Nanobody Recognition of a Mixed Acidic and Hydrophobic Surface on a YbjN Domain-Containing Protein

The target is a YbjN domain-containing protein from Streptomyces, and the binder is a nanobody, a single antibody domain of 113 residues. Residues of both are numbered sequentially along the chains shown.

Target sequence: MRACPGRRPREVATSATTRFEALLRDYQTPEVVEGVLAVLRVWEGQDGHHVYGKGNETSCFPTMEVGGPSESRAVWQIAIYPVSGTVEVVFQHLKRRPPFDDEPLRRALMDRFNTVDGIDLAEAKLDLRPSFPLEAFAGHGEDIRAVLEWFVHEVALAEARRPFDEDSVQAAF

Starting binder sequence: EVQLVESGGGVVQPGGSLRLSCVASRITIELLYIAWYRQTPGNQRDWLATIATGNIKEYADSVKGRFTVSRDNAKNTVYLQMNSLRPEDTALYYCRDILRNYWGQGTLVTVSS

Computed backbone of the complex, before any changes:
Amino acid sequence: MRACPGRRPREVATSATTRFEALLRDYQTPEVVEGVLAVLRVWEGQDGHHVYGKGNETSCFPTMEVGGPSESRAVWQIAIYPVSGTVEVVFQHLKRRPPFDDEPLRRALMDRFNTVDGIDLAEAKLDLRPSFPLEAFAGHGEDIRAVLEWFVHEVALAEARRPFDEDSVQAAF
Amino acid sequence: EVQLVESGGGVVQPGGSLRLSCVASRITIELLYIAWYRQTPGNQRDWLATIATGNIKEYADSVKGRFTVSRDNAKNTVYLQMNSLRPEDTALYYCRDILRNYWGQGTLVTVSS
Repeated sequence: MRACPGRRPREVATSATTRFEALLRDYQTPEVVEGVLAVLRVWEGQDGHHVYGKGNETSCFPTMEVGGPSESRAVWQIAIYPVSGTVEVVFQHLKRRPPFDDEPLRRALMDRFNTVDGIDLAEAKLDLRPSFPLEAFAGHGEDIRAVLEWFVHEVALAEARRPFDEDSVQAAF
Repeated sequence: EVQLVESGGGVVQPGGSLRLSCVASRITIELLYIAWYRQTPGNQRDWLATIATGNIKEYADSVKGRFTVSRDNAKNTVYLQMNSLRPEDTALYYCRDILRNYWGQGTLVTVSS
């Protein structure tokens, strides 16, 4: 780990994206930085965006909006921590909302991550926030992108099958 | 904002075929999750098929084997090929951008002798 001596905070205030990238470069190897940013750029190219945490690490959540402007909700599956060099899979959050409130589907997501070299999420943490090394994320970008795409596909399929209901309860989210 | 326009509906005899088109504007269709639905009077819209990024496709059991969804990125168009049509396939057909929840206006398919 290495802080960048003499860096002035004034540039940190310009955007959360700039701060995330600066922290990533300060704490991770150039190879990890390039691997992470490559995955994030492909995500943006597929109409995704990034949400950043307010904590000290400025975590990154690759995110996709689902639904129309009045019914939109954000979906995400991972949190990237640039300082500690870890990626969390947020099963604890996923468990509380369709479609990943379905345990077999949550298990399928875990299994797909576990096919990636260097990722070994424990089954006991299927309802928690297990983590894996950022090196595995950065070093296996195509495999990671495939898991992220599969996640979005399952969210989209669940939304596609969701019944329209004249009761206002269903229209919200 | 995404705009979707369906076309290709019409009258066809049982056993016939039709190809529906869903043309997108203001966004590249390659980036979209597009689904087809149909609706008969007094009923909810029924999901039929989805085409996702990477040309991953899924079908409702009621149409599997008869309907095929496909995408032509050069024309910014998704197709629904409907074969072996039956009178119960008579409906308004819609395409939808699933993630943004935008719908086309619909195209009518009538299957009758």

The site poses a mixed chemical problem. One side is a helical surface where the target's Val152, Ala156, Leu157 and Ala160 offer hydrophobic contact, while Glu149, Glu159 and Arg161 bring charge. The other is a strand and loop running from Met64 to Pro69, with acidic Asp47 nearby. A binder must cover the greasy patches and also answer the charges around them. In the starting design, CDR1 and CDR2 faced the helices, and CDR3 reached across to the loop. Each step below edited the best design so far, called the template. Structures and verdicts alike were computed, with each edit judged by how a structure prediction model rated the resulting interface; nothing was measured, and whether any design really binds is unknown.

Step 1. The edits were L31I + I98G. Leu31, in CDR1, touched the target's Gln46. Ile98, in CDR3, lay against Ala156, Glu159 and Ala160. By the model, the edited design was much less likely to bind, and the template stayed as it was. No reliable placement emerged, so there were no new contacts to read. Glycine has no side chain to cover the helix, which may have been the larger loss, since isoleucine is close to leucine in size and character.

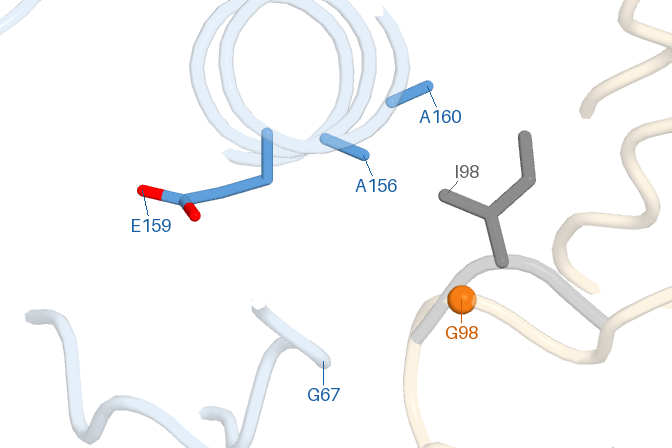
Close-up of I98G near the target's Gly67, Ala156, Glu159 and Ala160, with the old side chain in gray, the new one in orange and the target's residues in blue. Only one of the repeated predictions is pictured each time, with dashes for its possible hydrogen bonds; only those that persist from model to model count as bonds in the text.

Step 2. Next came L31T + L99R. Leu31 still touched Gln46, while Leu99, in CDR3, sat against Met64, Val66 and Ala156 and paired backbone to backbone with Gly67. Predicted binding was stronger, and both edits were carried into the template. Thr31 made no steady contact. Arg99 hydrogen-bonded through its side chain to the backbone of Gln46, Asp47 and Glu65, lay against Asp47 and Met64, and paired through its backbone with Gly67 and Gly68. Ile98 also gained a backbone pairing with Gly67. A long, positively charged side chain probably suits this polar, acidic edge, though the two edits were not separated.

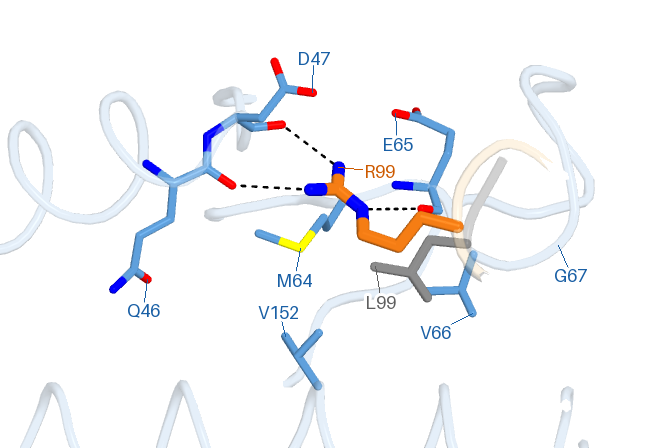
Close-up of L99R, with the target's Gln46, Asp47, Met64, Glu65, Val66, Gly67 and Val152.

Step 3. I56R + N101T altered CDR2 and CDR3 together. Ile56 rested on the target's His153, and Asn101 on Gly67. The model rated the result much less likely to bind, so the template was unchanged. It gave no dependable pose, and contacts therefore cannot explain the fall. One possibility is that arginine gave up hydrophobic contact beside His153, but the change at Asn101 may have mattered as much.

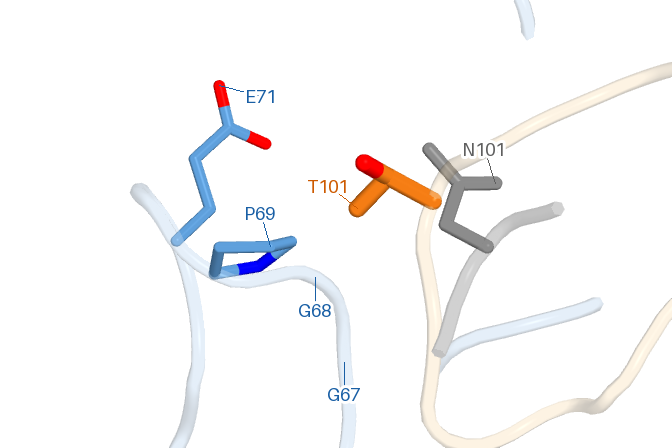
Close-up of N101T, with the target's Gly67, Gly68, Pro69 and Glu71.

Step 4. Two CDR3 arginines were replaced in R96K + R100M. Arg96 formed a salt bridge with Glu159 and lay against Phe164, with the like charge of Arg162 close by. Arg100 formed a salt bridge with Asp47. Predicted binding was far weaker, and neither edit was kept. The binder could not be placed with confidence. Lysine keeps a positive charge but methionine does not, so an unanswered Asp47 is a plausible part of the cause.

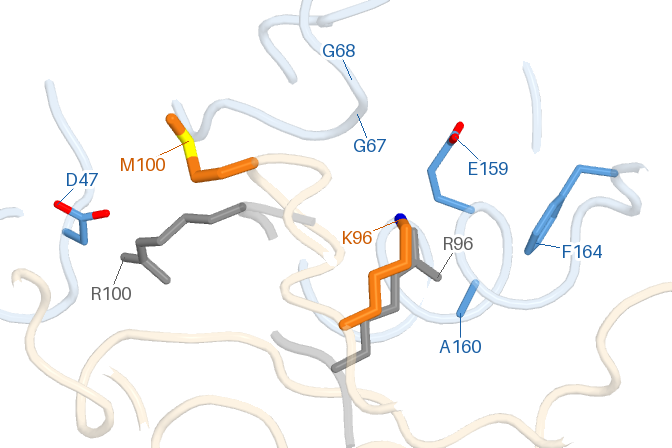
Close-up of R96K and R100M, with the target's Asp47, Gly67, Gly68, Glu159, Ala160 and Phe164.

Step 5. In Y33T + E58I, the first edit fell in CDR1, where Tyr33 covered Val152, His153 and Ala156. The second fell in CDR2, where Glu58 touched Leu157 and formed a salt bridge with Arg161. The design became much less likely to bind, by the model, and the template stood. Again no trustworthy pose was found. Threonine is too small to replace the broad aromatic ring, and isoleucine cannot pair with Arg161; either loss could have contributed.

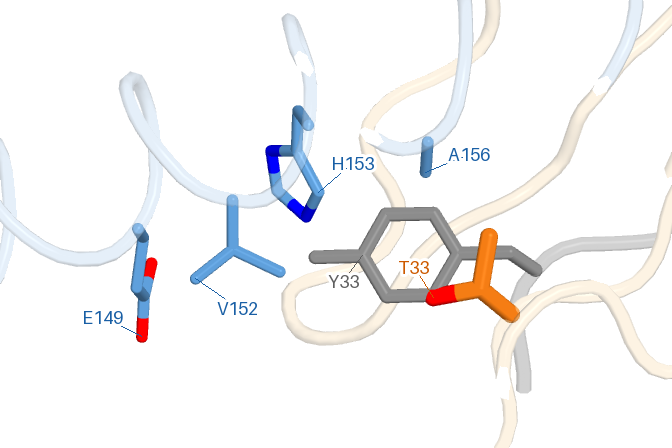
Close-up of Y33T, with the target's Glu149, Val152, His153 and Ala156.

Step 6. Y33W + A35L enlarged two CDR1 side chains. Tyr33 covered the same three helical residues, and Ala35 only grazed Ala160. The outcome was a large drop in predicted binding, with nothing carried forward. The model settled on no clear arrangement. Added bulk at one or both positions may have crowded the helix, but the contacts cannot confirm this.

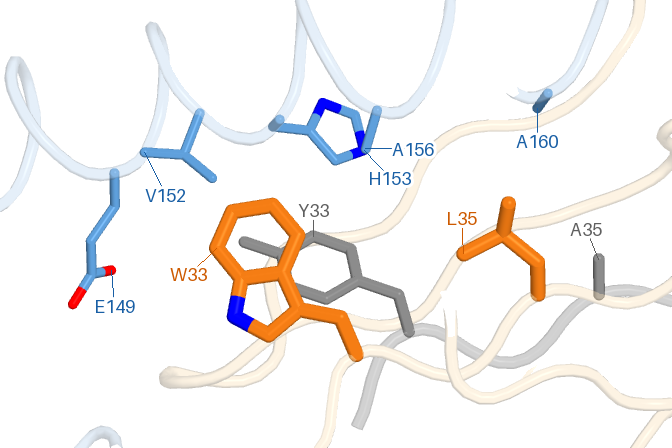
Close-up of Y33W and A35L, with the target's Glu149, Val152, His153, Ala156 and Ala160.

Step 7. With E58L + I98L, leucine replaced both Glu58, the partner of Arg161, and Ile98, which touched Ala156, Glu159 and Ala160 and paired through its backbone with Gly67. Binding was predicted to be far weaker, and the template remained. The binder shifted. Leu58 moved against Trp150 and His153, and Leu98 against His153 and Ala156. Tyr33 exchanged Ala156 for Glu149, and framework residue Tyr37 lost its hydrogen bond to the backbone of Ala160. Removing the negative charge that faced Arg161 probably hurt, though the effect of I98L cannot be set apart.

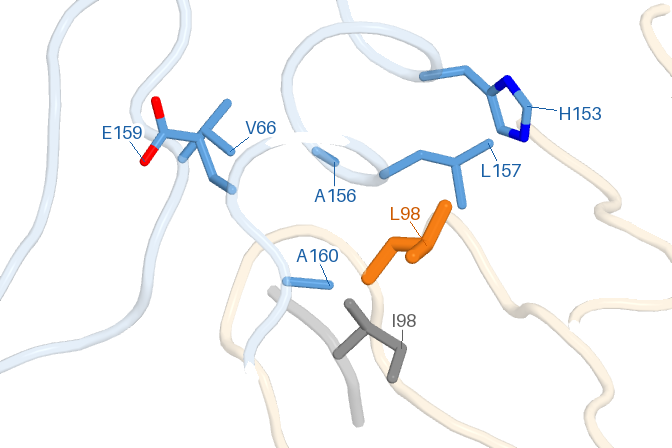
Close-up of I98L, with the target's Val66, His153, Ala156, Leu157, Glu159 and Ala160.

Step 8. The edits were A52L + R99I. Ala52, in CDR2, just brushed His153, while Arg99 held the hydrogen bonds and contacts gained in step 2. The new design was more likely to bind, by the model, and became the template. Leu52 now covered His153 and Leu157. Ile99 touched Met64 and Val66 and kept its backbone pairing with Gly67 and Gly68, but the arginine's side-chain hydrogen bonds were gone. Glu58 also gained contact with Arg161. The larger hydrophobic side chain at 52 offers a likely reason, but the pair was tested only together.

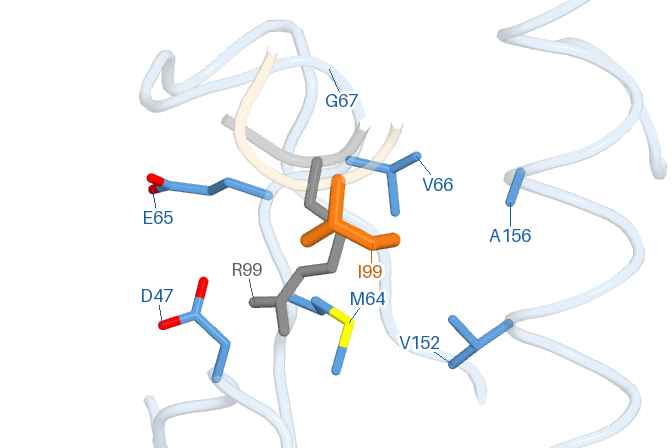
Close-up of R99I, with the target's Asp47, Met64, Glu65, Val66, Gly67, Val152 and Ala156.

Step 9. Methionine entered twice in L52M + R96M. Leu52 lay on His153 and Leu157; Arg96 touched Glu159 and formed a salt bridge with it. The model predicted much weaker binding, and the template was retained. Met52 kept His153 but not Leu157, and Met96 had no steady partner. Glu58 lost its salt bridge with Arg161 as well. An uncharged residue facing Glu159 is a likely part of the explanation.

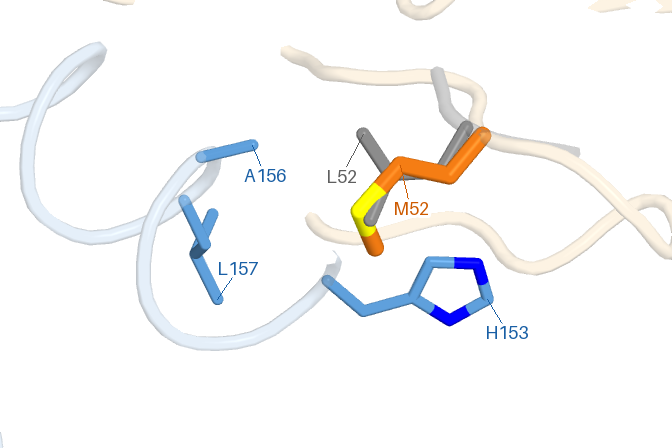
Close-up of L52M, with the target's His153, Ala156 and Leu157.

Step 10. Two CDR2 threonines became tyrosines in T50Y + T53Y. Thr50 lay against Leu157, and Thr53 hydrogen-bonded with Glu149 and His153. A steep fall in predicted binding followed, and the template did not change. Tyr50 still touched Leu157. Tyr53 rested on Glu149 and reached His153 through a backbone hydrogen bond, without the threonine's side-chain bonds. The contacts account for only part of so large an effect; added bulk may also have fitted poorly.

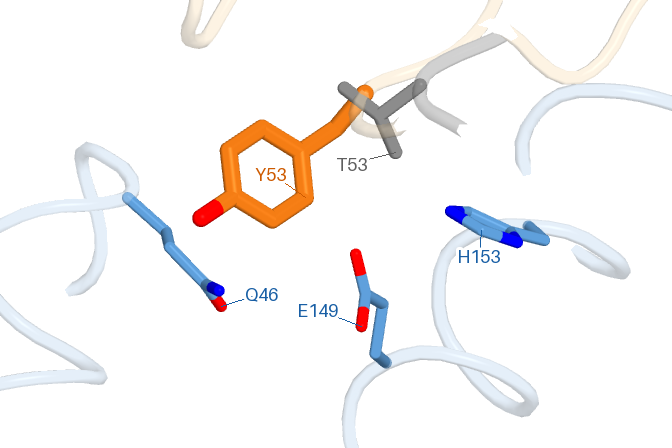
Close-up of T53Y, with the target's Gln46, Glu149 and His153.

Step 11. T53V + R100H changed Thr53, bonded to Glu149 and His153, and Arg100, in its salt bridge with Asp47. The edited binder was much less likely to bind, by the model, and was set aside. Val53 merely skimmed its former partners. His100 did hydrogen-bond with Asp47, but Ile98 lost its backbone pairing with Gly67. Valine's side chain cannot hydrogen-bond, and histidine carries positive charge less reliably than arginine, so both edits may have cost something.

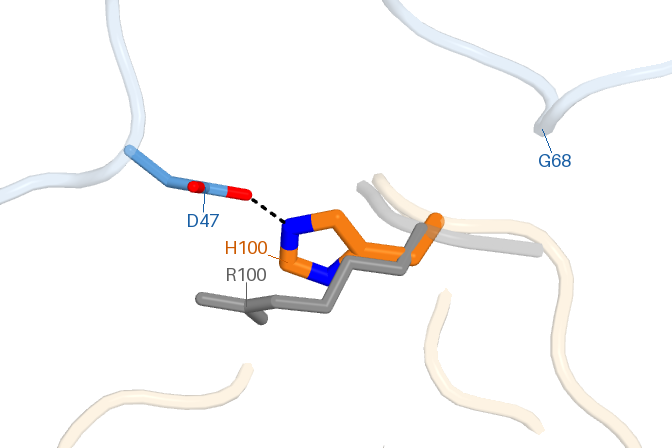
Close-up of R100H, with the target's Asp47 and Gly68.

Step 12. T50A + I99L were both modest changes in size. Thr50 touched Leu157; Ile99 lay on Met64 and Val66 and paired through its backbone with Gly67 and Gly68. Predicted binding was essentially unchanged, and the existing template was kept. Ala50 hardly met Leu157, whereas Leu99 preserved the isoleucine's contacts and added Ala156. Tyr33 lost a hydrogen bond to His153, while Thr53 gained one through its backbone. Leucine and isoleucine are similar hydrophobic residues, which probably helps explain the small effect.

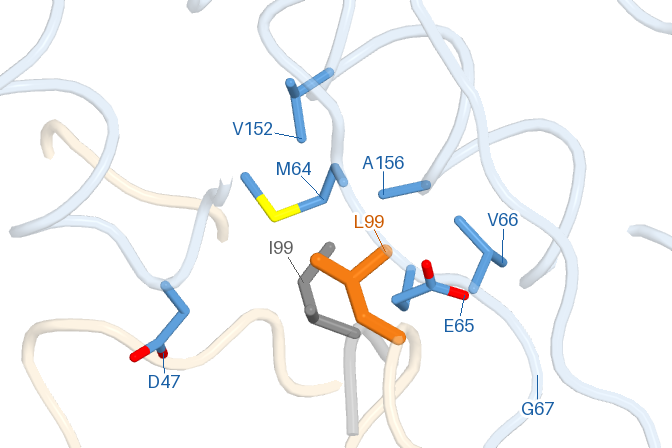
Close-up of I99L, with the target's Asp47, Met64, Glu65, Val66, Gly67, Val152 and Ala156.

Step 13. In I98S + I99H, two neighboring CDR3 isoleucines became polar. Ile98 covered Ala156, Glu159 and Ala160 and paired with Gly67; Ile99 met Met64 and Val66 and paired with Gly67 and Gly68. The design was predicted to bind far more weakly, leaving the template in place. Ser98 retained only its backbone pairing. His99 touched Met64 and formed a backbone hydrogen bond to Ser72, but lost both glycine pairings. Less hydrophobic cover is the likely common thread.

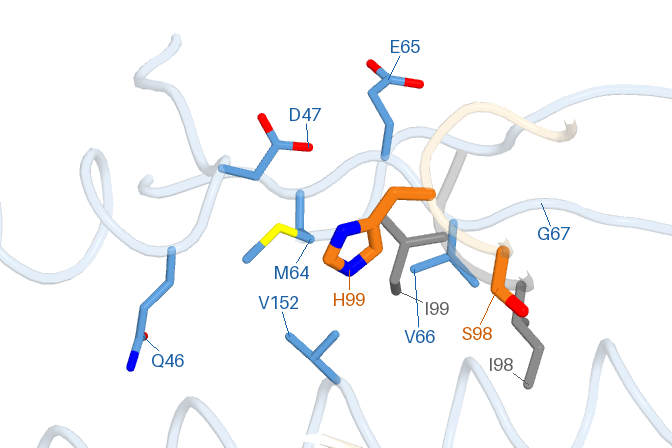
Close-up of I99H and I98S, with the target's Gln46, Asp47, Met64, Glu65, Val66, Gly67 and Val152.

Step 14. R96I + R100L replaced the arginines paired with Glu159 and Asp47. By the model, binding became much less likely, and neither edit was adopted. The binder shifted: Ile96 found no steady contact, and Leu100 only skimmed Gly67. Tyr33 moved from Ala156 to Glu149, and Tyr37 lost its bond to the backbone of Ala160. Two acidic residues left without their positive partners give a plausible reason.

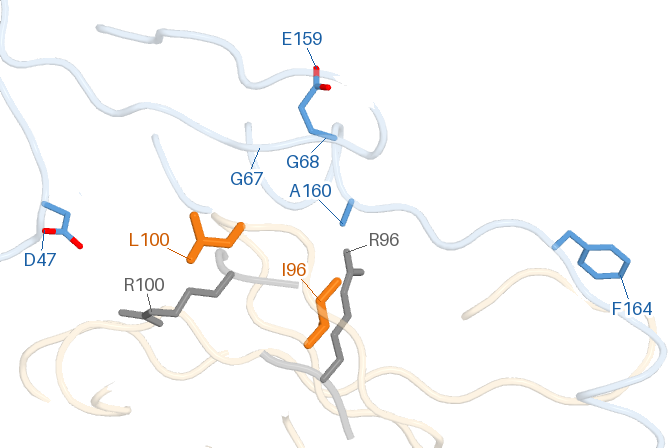
Close-up of R96I and R100L, with the target's Asp47, Gly67, Gly68, Glu159, Ala160 and Phe164.

Step 15. The edits were G54K + I99R. Gly54, in CDR2, had no steady contact, and Ile99 held its hydrophobic contacts and glycine pairings. Predicted binding was stronger, and this design became the template. Lys54 formed a salt bridge with Glu149. Arg99 formed another with Asp47, hydrogen-bonded to the backbone of Gln46 and Asp47, touched Met64 and kept both glycine pairings. Tyr33 lost its hydrogen bond to His153, and Ile56 its contact there. Two positive charges meeting acidic residues probably outweighed those losses, though their shares are unknown.

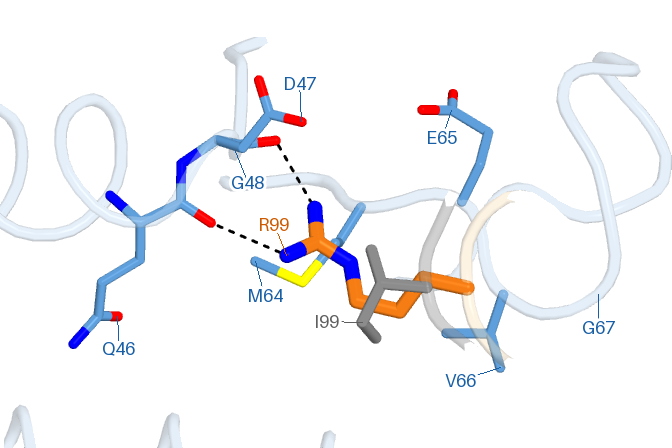
Close-up of I99R, with the target's Gln46, Asp47, Gly48, Met64, Glu65, Val66 and Gly67.

Step 16. L52V + I98W shortened one hydrophobic residue and enlarged another. Leu52 covered His153 and Leu157, and Ile98 covered Ala156, Glu159 and Ala160. The model judged binding much less likely, and the template was left alone. Val52 kept only His153. Trp98 touched Val66 and Ala156 and retained its Gly67 pairing, but left Glu159 and Ala160. Thr53 also lost its bonds to Glu149 and His153. A poor match in size is the simplest inference.

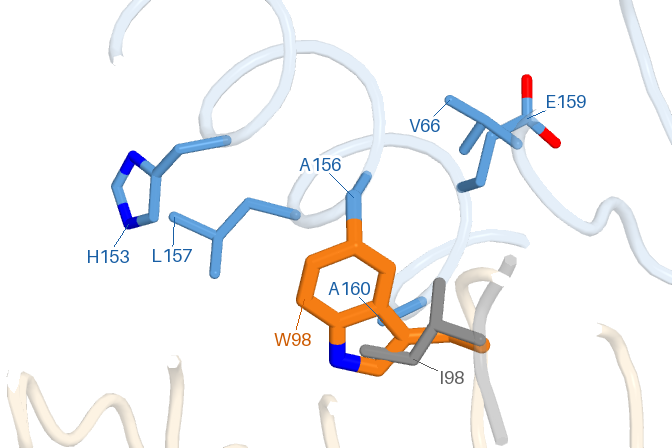
Close-up of I98W, with the target's Val66, His153, Ala156, Leu157, Glu159 and Ala160.

Step 17. L52F + R99G paired an aromatic replacement for Leu52 with the removal of the side chain of Arg99, which held Asp47, Met64 and the backbone of Gln46. Predicted binding was far weaker, so the template persisted. Phe52 still covered His153 and Leu157. Gly99 kept only its backbone pairings, and the Glu58 salt bridge with Arg161 disappeared. Loss of the arginine's charge and reach is a likely contributor, although phenylalanine's bulk was not tested alone.

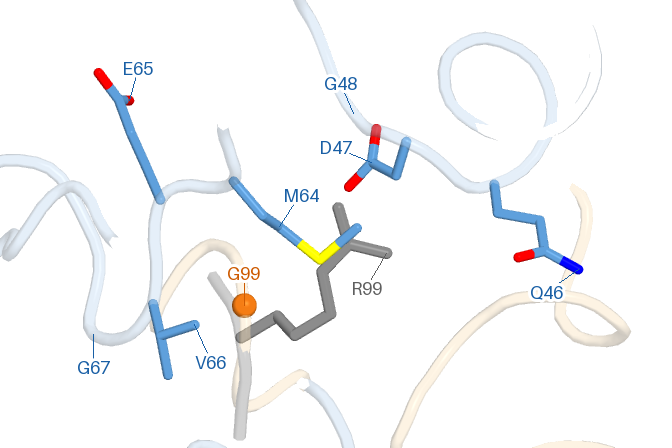
Close-up of R99G, with the target's Gln46, Asp47, Gly48, Met64, Glu65, Val66 and Gly67.

Step 18. R96G + I98P affected the salt bridge between Arg96 and Glu159, and Ile98 with its helical contacts and Gly67 pairing. The result was much less likely to bind, by the model, and the template was not replaced. Gly96 made no steady contact. Pro98 still touched Glu159 and Ala160, but lost Ala156 and the backbone pairing. Arg99 lost its hydrogen bonds to the backbone of Gln46 and Asp47, and Glu58 its salt bridge. Glycine cannot supply the missing charge, and proline suits backbone pairing poorly.

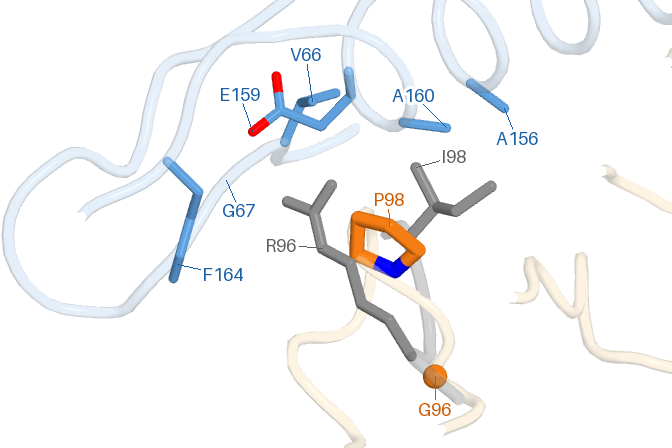
Close-up of I98P and R96G, with the target's Val66, Gly67, Ala156, Glu159, Ala160 and Phe164.

The best design overall was the one from step 15, which carries L31T, A52L, G54K and L99R relative to the start. By the model, it is far more likely to bind than the starting design.

Final binder sequence: EVQLVESGGGVVQPGGSLRLSCVASRITIETLYIAWYRQTPGNQRDWLATILTKNIKEYADSVKGRFTVSRDNAKNTVYLQMNSLRPEDTALYYCRDIRRNYWGQGTLVTVSS

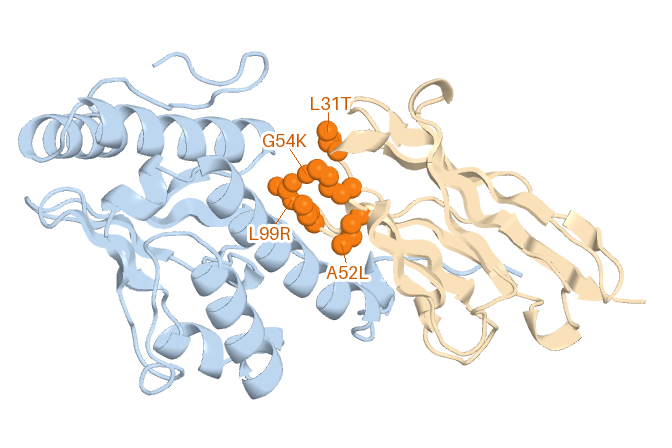
The whole final complex, with the target in pale blue, the binder in pale orange and the side chains that differ from the start as orange spheres.

What this target wants from a binder, so far as the predictions favor anything, is hydrophobic cover framed by well-placed charge. On the helices, they favor tyrosine at 33 and isoleucine at 98; every replacement tried at either position came with a large loss, though always beside another edit. Leucine at 52 covers His153 and Leu157, and methionine, valine and phenylalanine all fared badly there in paired tests. Position 50 seems more forgiving of alanine than of tyrosine.

For charge, the predictions favor arginine at 96 facing Glu159, arginine at 100 facing Asp47, glutamate at 58 facing Arg161 and lysine at 54 facing Glu149. Threonine at 53 adds hydrogen bonds that neither valine nor tyrosine reproduced. Position 99 is more adaptable: arginine appears in the best design, and isoleucine and leucine were tolerated in an earlier template, but histidine and glycine accompanied large losses. Leu31 looks dispensable, since threonine there appeared in a stronger design despite losing contact with Gln46.

The designs to avoid, on this evidence, are those that strip charge from the salt bridges, put small or polar residues where Ile98 covers the helix, or add bulk around Tyr33 and the CDR2 threonines. Because the edits were made in pairs, these remain leanings for each position, not isolated effects.